Engineer: The target is a nucleotidyltransferase-like protein, with this sequence: MIKEPIDKILELDHQYIYQEQKETINFVLNTLDISKIAFVGGVADYLNLRQYYQMPVNDLDIIFENEEDLEPIKDQSDLQKFRCSFYQNDKVKEVFVSEYFVNERRVHIDYFKRNFGPIRLTKSPLLGTIVYHASFEEMKKFHNNQIPLLTSKNMGEKYEWKRLYKHSRKASLYNNIEFLKEKNSL

The starting binder is: QKYKKITKNAIKFVLSAFQIFGKYPELFKGEDEDELMDVLIDILSDKSVEESVRKELMKLINEIKDSDEKDEEKFVRKLLKFLKEQRKKYR

Computed backbone of the complex, before any changes:
């Protein structure tokens, strides 16, 4: 039995990713120096799990190291820079949030400034282009670590429960990957 | 104004069931998981929900937690059916 060939992976991407999201992804891939960015969040989960589970691709979450890495986008859209803290930690982090027009549609992309050195990145094809993204192990650790963080805080709001479910659901996929592979081996 | 505070034990039970869901992704195919989780969270935390409904949810979660691996899929299906039935009450 051969591993999934690149043609099968490309077919999955075309089947699983809605056209609107393909256009948003292609905007990023055609505009930025992809050697200077990496996908995190939902796109990383998709890239890690697509062979075993149809992960939705919704928001784009991208990391970059230097603000000049975003310069090619500034000619095509407004970038709004702001500082925020994530509910997952108390540190204020720089986040760029932009609305772009891609083929006359408004899109929303989040860019997070990060030091790549401590992040376990890997490469995978996305719509035929090799991209960097947070590895299987990095995302597995991330989702599992969110669970105690969320439960250590006051769970008084519905959105906090939805975030807990989201991370628990994704963690369960990563934690049970061998079971999922067995189901798909036939 | 706020939802009912959920006990640490209830949180542990819910989390253990969530960990089992990842083994049976096919059961969630075609489902609006976000909407189903809204229903689950409302049952756990909304003060207006009848206690009998909350008790039934916890019973179903406990059945998943306590099940043998061969029976897990059956109990996950049972929980999903219950959530879908409760969802109809909110449409």

Analyst: All structures and binding effects here are computed predictions, not laboratory measurements.

Engineer: The first trial is Phe18→His, in the binder's first helix. Phe18 rests against target Tyr165 and Ser168, with a backbone hydrogen bond to Ser172. What happens to affinity?

Analyst: Predicted affinity falls sharply, so the starting binder remains the working design. The variant has no reliable placement on the target. Histidine is smaller and more polar, which probably makes it a poor substitute for a large hydrophobic ring here.

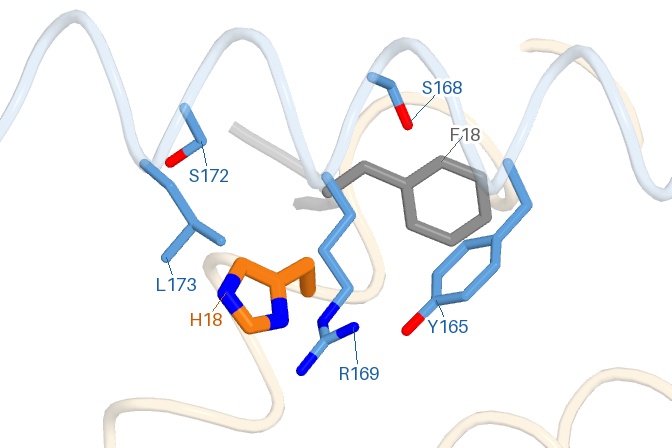
Binder Phe18→His, with the old side chain gray, the new one orange, and target residues including Tyr165, Ser168 and Ser172 blue. Each close-up shows one of several predicted models, with close polar atoms joined by dashes; only those that persist from model to model count as bonds in the text.

Engineer: Met37, in the binder's second helix, lies against target Tyr165. Is Met37→Gln likely to harm binding?

Analyst: Yes, it is predicted to be very harmful, and Met37 stays. No dependable bound arrangement emerges. Glutamine has similar reach, so its polar amide is the likely problem beside the tyrosine ring.

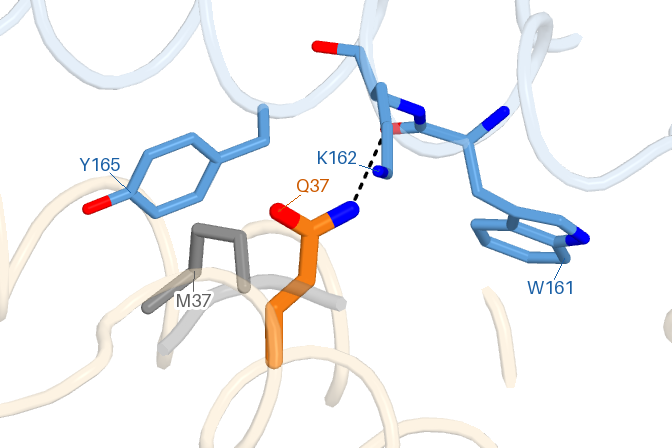
Binder Met37→Gln with target Trp161, Lys162 and Tyr165.

Engineer: In the same helix, Asp42 forms a salt bridge with target Lys158. Is Asp42→Tyr affinity-enhancing, affinity-reducing or affinity-neutral?

Analyst: Strongly affinity-enhancing in the prediction, so it enters the working design. Tyr42 itself makes no lasting contact with the target. Elsewhere, binder Gln1 and Tyr3 gain backbone-to-backbone hydrogen bonds with target Lys158 and Gly156, respectively, and Tyr3 settles against target Trp161. Binder Ile11 loses its packing against that tryptophan, and binder Gln19 loses hydrogen bonds to target Asn175 and Asn176. The benefit may come from a better seated binder N-terminus, though the contacts don't show how the swap causes that.

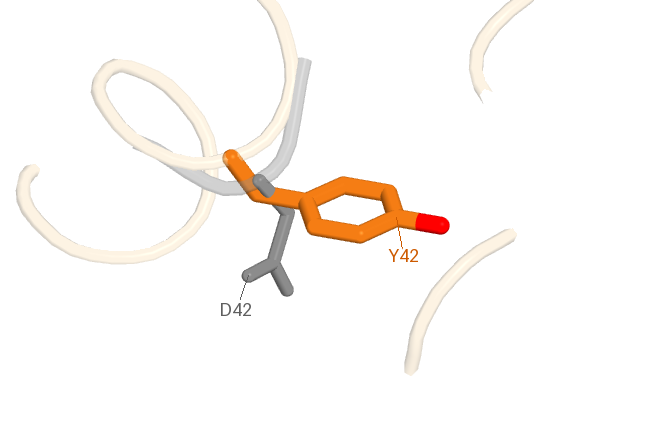
Binder Asp42→Tyr, with the old binder laid onto the new pose and no target residue near enough to draw.

Engineer: Ser45, further along that binder helix, has no stable target contact. Should I expect Ser45→Phe to leave binding intact or change it?

Analyst: Expect a change for the worse, so Ser45 stays. The new ring reaches target Trp161, but the binder's first three residues lose backbone bonds or packing with target Gly156, Glu157 and Lys158. The added bulk may unseat the N-terminus, costing more than it gains.

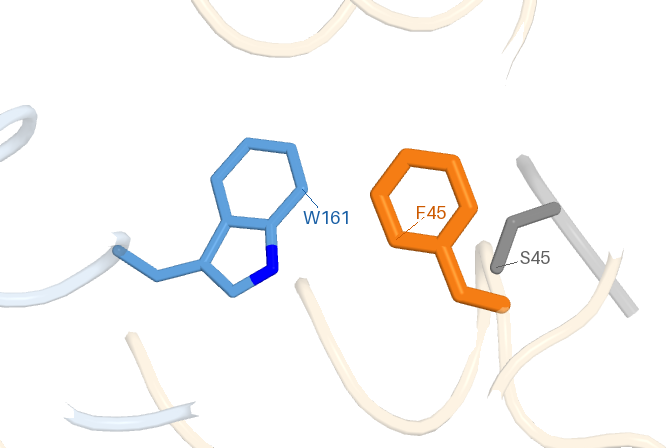
Binder Ser45→Phe with target Trp161.

Engineer: Glu33, also in the binder's second helix, hydrogen-bonds to and leans on target Tyr165, and forms a salt bridge with Arg169. Is binding impaired by Glu33→Asp?

Analyst: Not at all; predicted binding is enhanced, and Asp33 joins Tyr42 in the working design. It keeps the same interactions, so the contacts alone don't explain the gain. A shorter side chain might hold its carboxylate in place with less flexibility to give up.

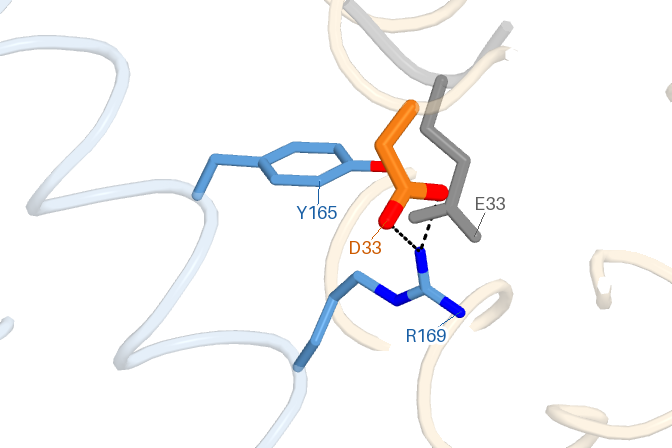
Binder Glu33→Asp with target Tyr165 and Arg169.

Engineer: Ile41, on that same helix, sits against target Trp161. What happens to affinity with Ile41→Arg?

Analyst: Modelled affinity falls steeply, and the swap is dropped. Arginine still meets Trp161, but the binder shifts. It gains contacts with target Met155, Ser172 and Lys183, while its N-terminus loses interactions with target Glu157 and Lys158. A long, positive side chain probably fits poorly where a compact hydrophobic one sits, especially near Lys158.

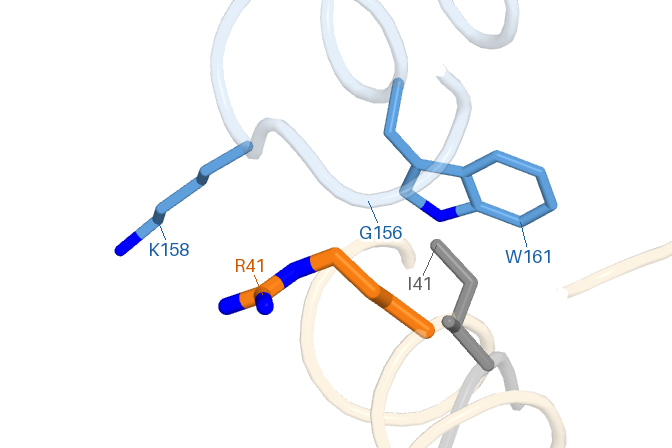
Binder Ile41→Arg with target Gly156, Lys158 and Trp161.

Engineer: In the working design, binder Phe18 nestles among target Leu164, Tyr165 and Ser168. Is Phe18→Met likely to be harmful?

Analyst: Yes, the predicted harm is large, so Phe18 stays. Methionine keeps the contacts with Tyr165 and Ser168 but loses Leu164. Taken with the histidine result, this suggests the site needs both hydrophobic character and the breadth of a phenyl ring.

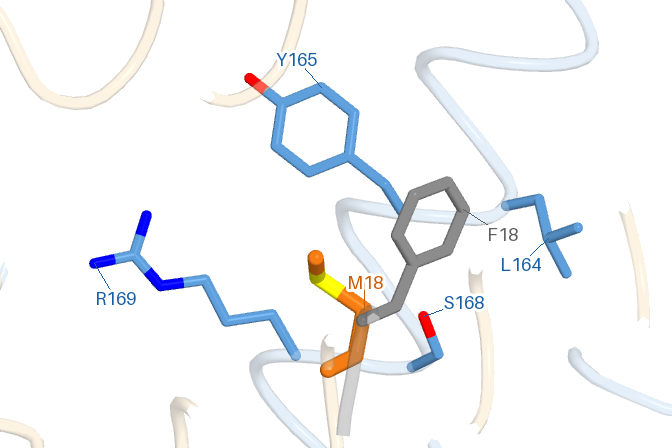
Binder Phe18→Met with target Leu164, Tyr165, Ser168 and Arg169.

Engineer: Tyr3, in the binder's N-terminal loop, lies against target Lys158 and Trp161 and shares a backbone hydrogen bond with Gly156. How would you categorise Tyr3→His?

Analyst: As affinity-reducing in the prediction, so Tyr3 is retained. Histidine only grazes target Gly156, and binder Leu15 loses its packing against target Thr151 and Leu164. The larger tyrosine ring probably steadies the loop, helping to position its backbone too.

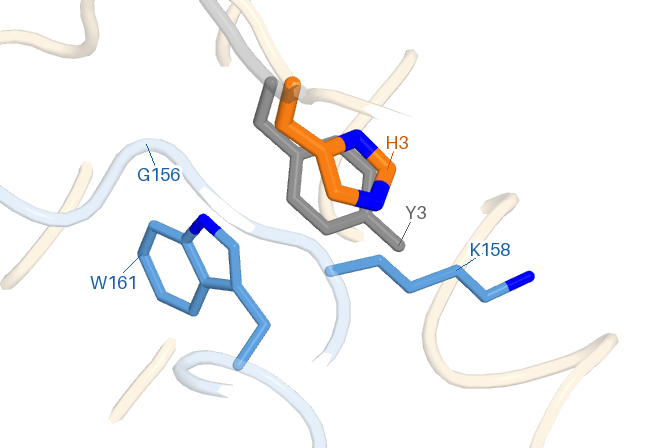
Binder Tyr3→His with target Gly156, Lys158 and Trp161.

Engineer: Gly22, in the binder's first helix, makes only light contact with target Arg169, Ser172 and Leu173. Should I expect Gly22→Lys to leave binding intact or change it?

Analyst: Expect it to become much worse, and the working design keeps glycine. The variant finds no convincing docked position. The binder helix likely passes too close to the target here to admit a long side chain, and target Arg169 may also repel the charge.

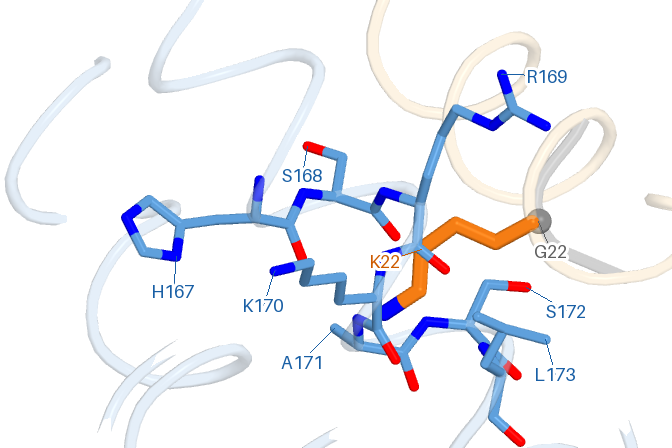
Binder Gly22→Lys laid onto the earlier design's pose, with target residues including Arg169, Ser172 and Leu173.

Engineer: Its binder neighbour Phe21 presses against target Tyr165 and Arg169. Is binding impaired by Phe21→Gln?

Analyst: Yes, predicted binding is badly impaired, so Phe21 stays. Glutamine touches Tyr165 and adds a hydrogen bond to it, but no longer covers Arg169. The binder's N-terminus also loses interactions with target Glu157 and Lys158. The hydrogen bond apparently cannot replace a broad aromatic face.

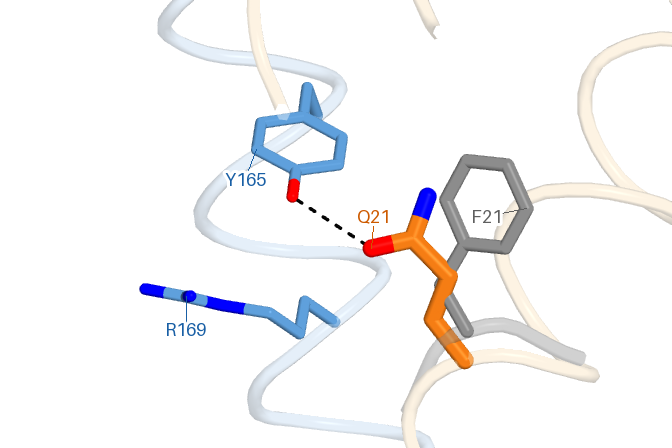
Binder Phe21→Gln with target Tyr165 and Arg169.

Engineer: Glu73, in the binder's fourth helix, forms a salt bridge with target Lys183. What does Glu73→Asp do to affinity?

Analyst: Computed affinity drops greatly, and Glu73 is kept. Aspartate has no persistent target contact. Binder Lys2 loses its salt bridge to target Glu157, and binder Tyr24 and Pro25 lose packing against target Phe179 and Leu173. Although the same shortening helps at binder position 33, here it probably leaves the charge out of reach of its partner.

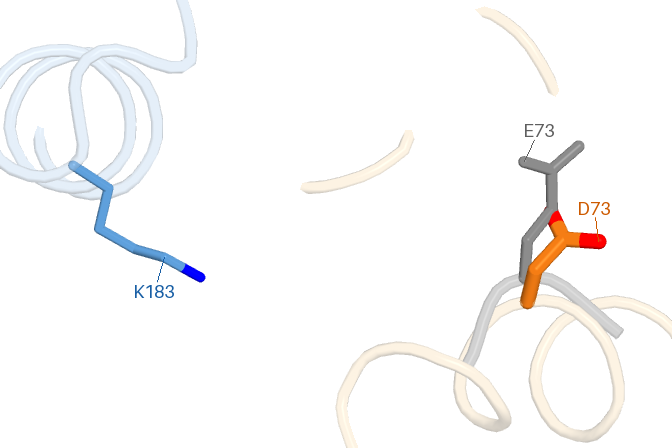
Binder Glu73→Asp with target Lys183.

Engineer: Lys23 ends the binder's first helix, lying along target Asn176 and Phe179 with a backbone hydrogen bond to Ser172. Is Lys23→Trp likely to hurt binding?

Analyst: Yes, severely, according to the prediction, so the swap is set aside. Tryptophan merely brushes Ser172 and Asn176, while binder Leu15, Tyr24 and Pro25 lose packing against target Ile147, Phe179 and Leu173, respectively. A rigid, bulky ring may be unable to follow the surface as lysine's slender chain does.

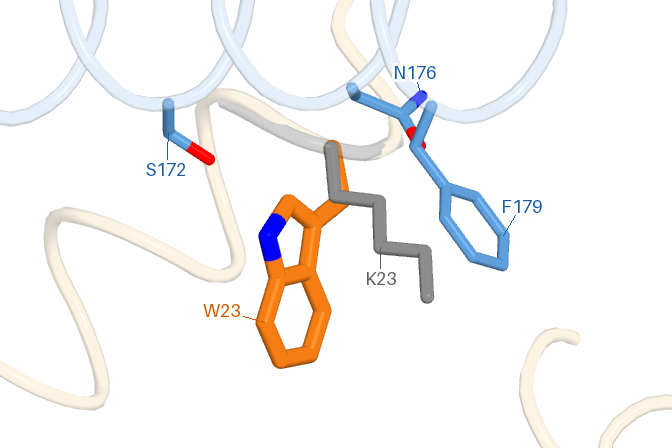
Binder Lys23→Trp with target Ser172, Asn176 and Phe179.

Engineer: Ile11, earlier in that helix, just skims target Thr151 and Trp161. Would you class Ile11→Val as enhancing, reducing or neutral for affinity?

Analyst: About neutral in the prediction, and the working design keeps Ile11. Valine makes the same faint contacts, so the missing carbon probably contributes little to the interface.

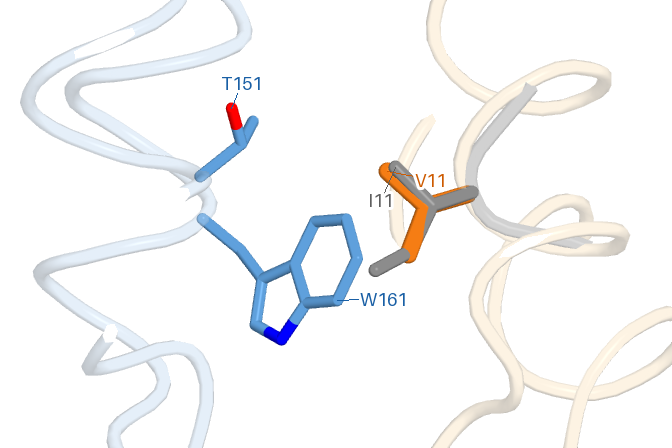
Binder Ile11→Val with target Thr151 and Trp161.

Engineer: Binder Lys23 still contacts target Ser172, Asn176 and Phe179. Should I expect Lys23→Ser to preserve binding or change it?

Analyst: Expect a large change for the worse, so lysine stays. Serine hardly reaches Ser172 and Asn176, and binder Tyr24, Pro25 and Glu26 lose packing against target Phe179, Leu180 and Tyr53, respectively. Since both a small and a bulky replacement disturb this loop, lysine's long, flexible chain likely helps seat it.

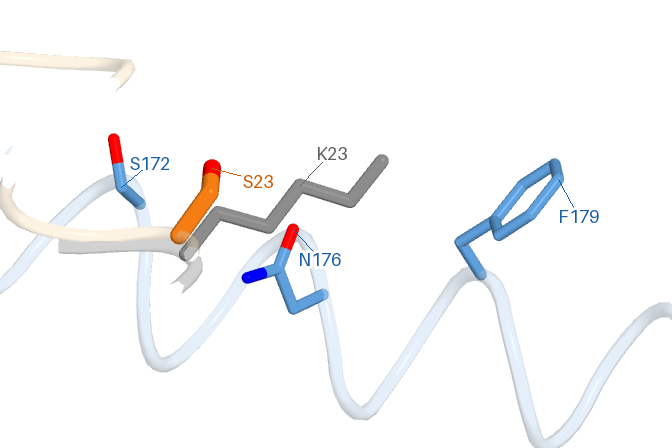
Binder Lys23→Ser with target Ser172, Asn176 and Phe179.

Engineer: Binder Gly22 has those glancing contacts with target Arg169, Ser172 and Leu173. Is binding impaired by Gly22→Asp?

Analyst: Yes, modelled binding is heavily impaired, and Gly22 remains. No trustworthy placement emerges, even though aspartate could in principle pair with target Arg169. With either charge faring so poorly, lack of room is the likelier explanation.

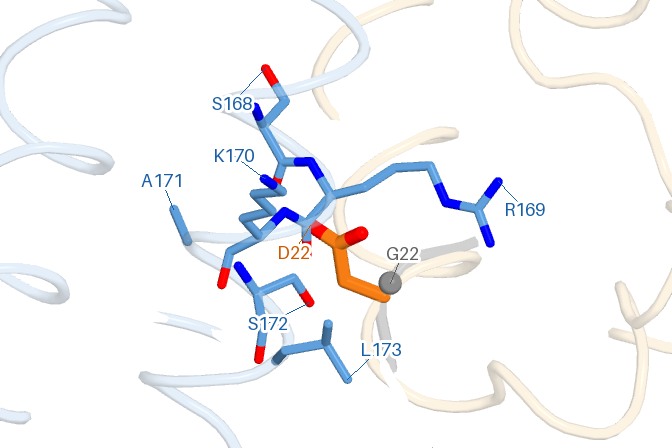
Binder Gly22→Asp laid onto the earlier design's pose, with target residues including Arg169, Ser172 and Leu173.

Engineer: Which design is best overall?

Analyst: The one carrying Asp42→Tyr and Glu33→Asp. It is predicted to bind far better than the start, with a confidently modelled interface.

Its sequence is: QKYKKITKNAIKFVLSAFQIFGKYPELFKGEDDDELMDVLIYILSDKSVEESVRKELMKLINEIKDSDEKDEEKFVRKLLKFLKEQRKKYR

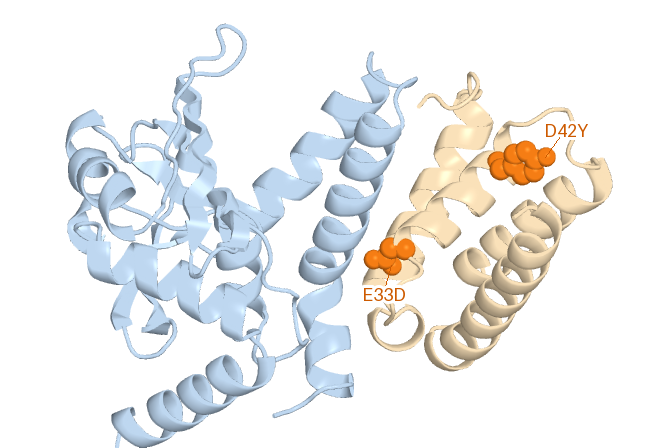
The whole final complex, with the target pale blue, the binder pale orange, and the changed side chains Asp33 and Tyr42 as orange spheres.

Engineer: What does this target want from a binder?

Analyst: The predictions favor hydrophobic cover around target Trp161, Leu164 and Tyr165. On the binder, that means large aromatic rings at Tyr3, Phe18 and Phe21, with nonpolar chains at Met37 and Ile41. They also favor tiny Gly22 where the helices approach closely, and long, flexible Lys23 beside target Asn176 and Phe179.

The binder's acids do best when their length suits the partner: short Asp33 for target Tyr165 and Arg169, longer Glu73 for target Lys183. Tyrosine is preferred over aspartate at binder position 42, perhaps because it helps the N-terminus lie along the target backbone from Gly156 to Lys158. Binder position 11 tolerates valine.

The predictions argue against smaller or more polar replacements in the binder's main hydrophobic patch, charged side chains at position 22, serine or tryptophan at 23, and phenylalanine at 45. A new local contact can come with losses elsewhere, so they favor swaps that keep both the N-terminus and the loop after the first helix seated on the target.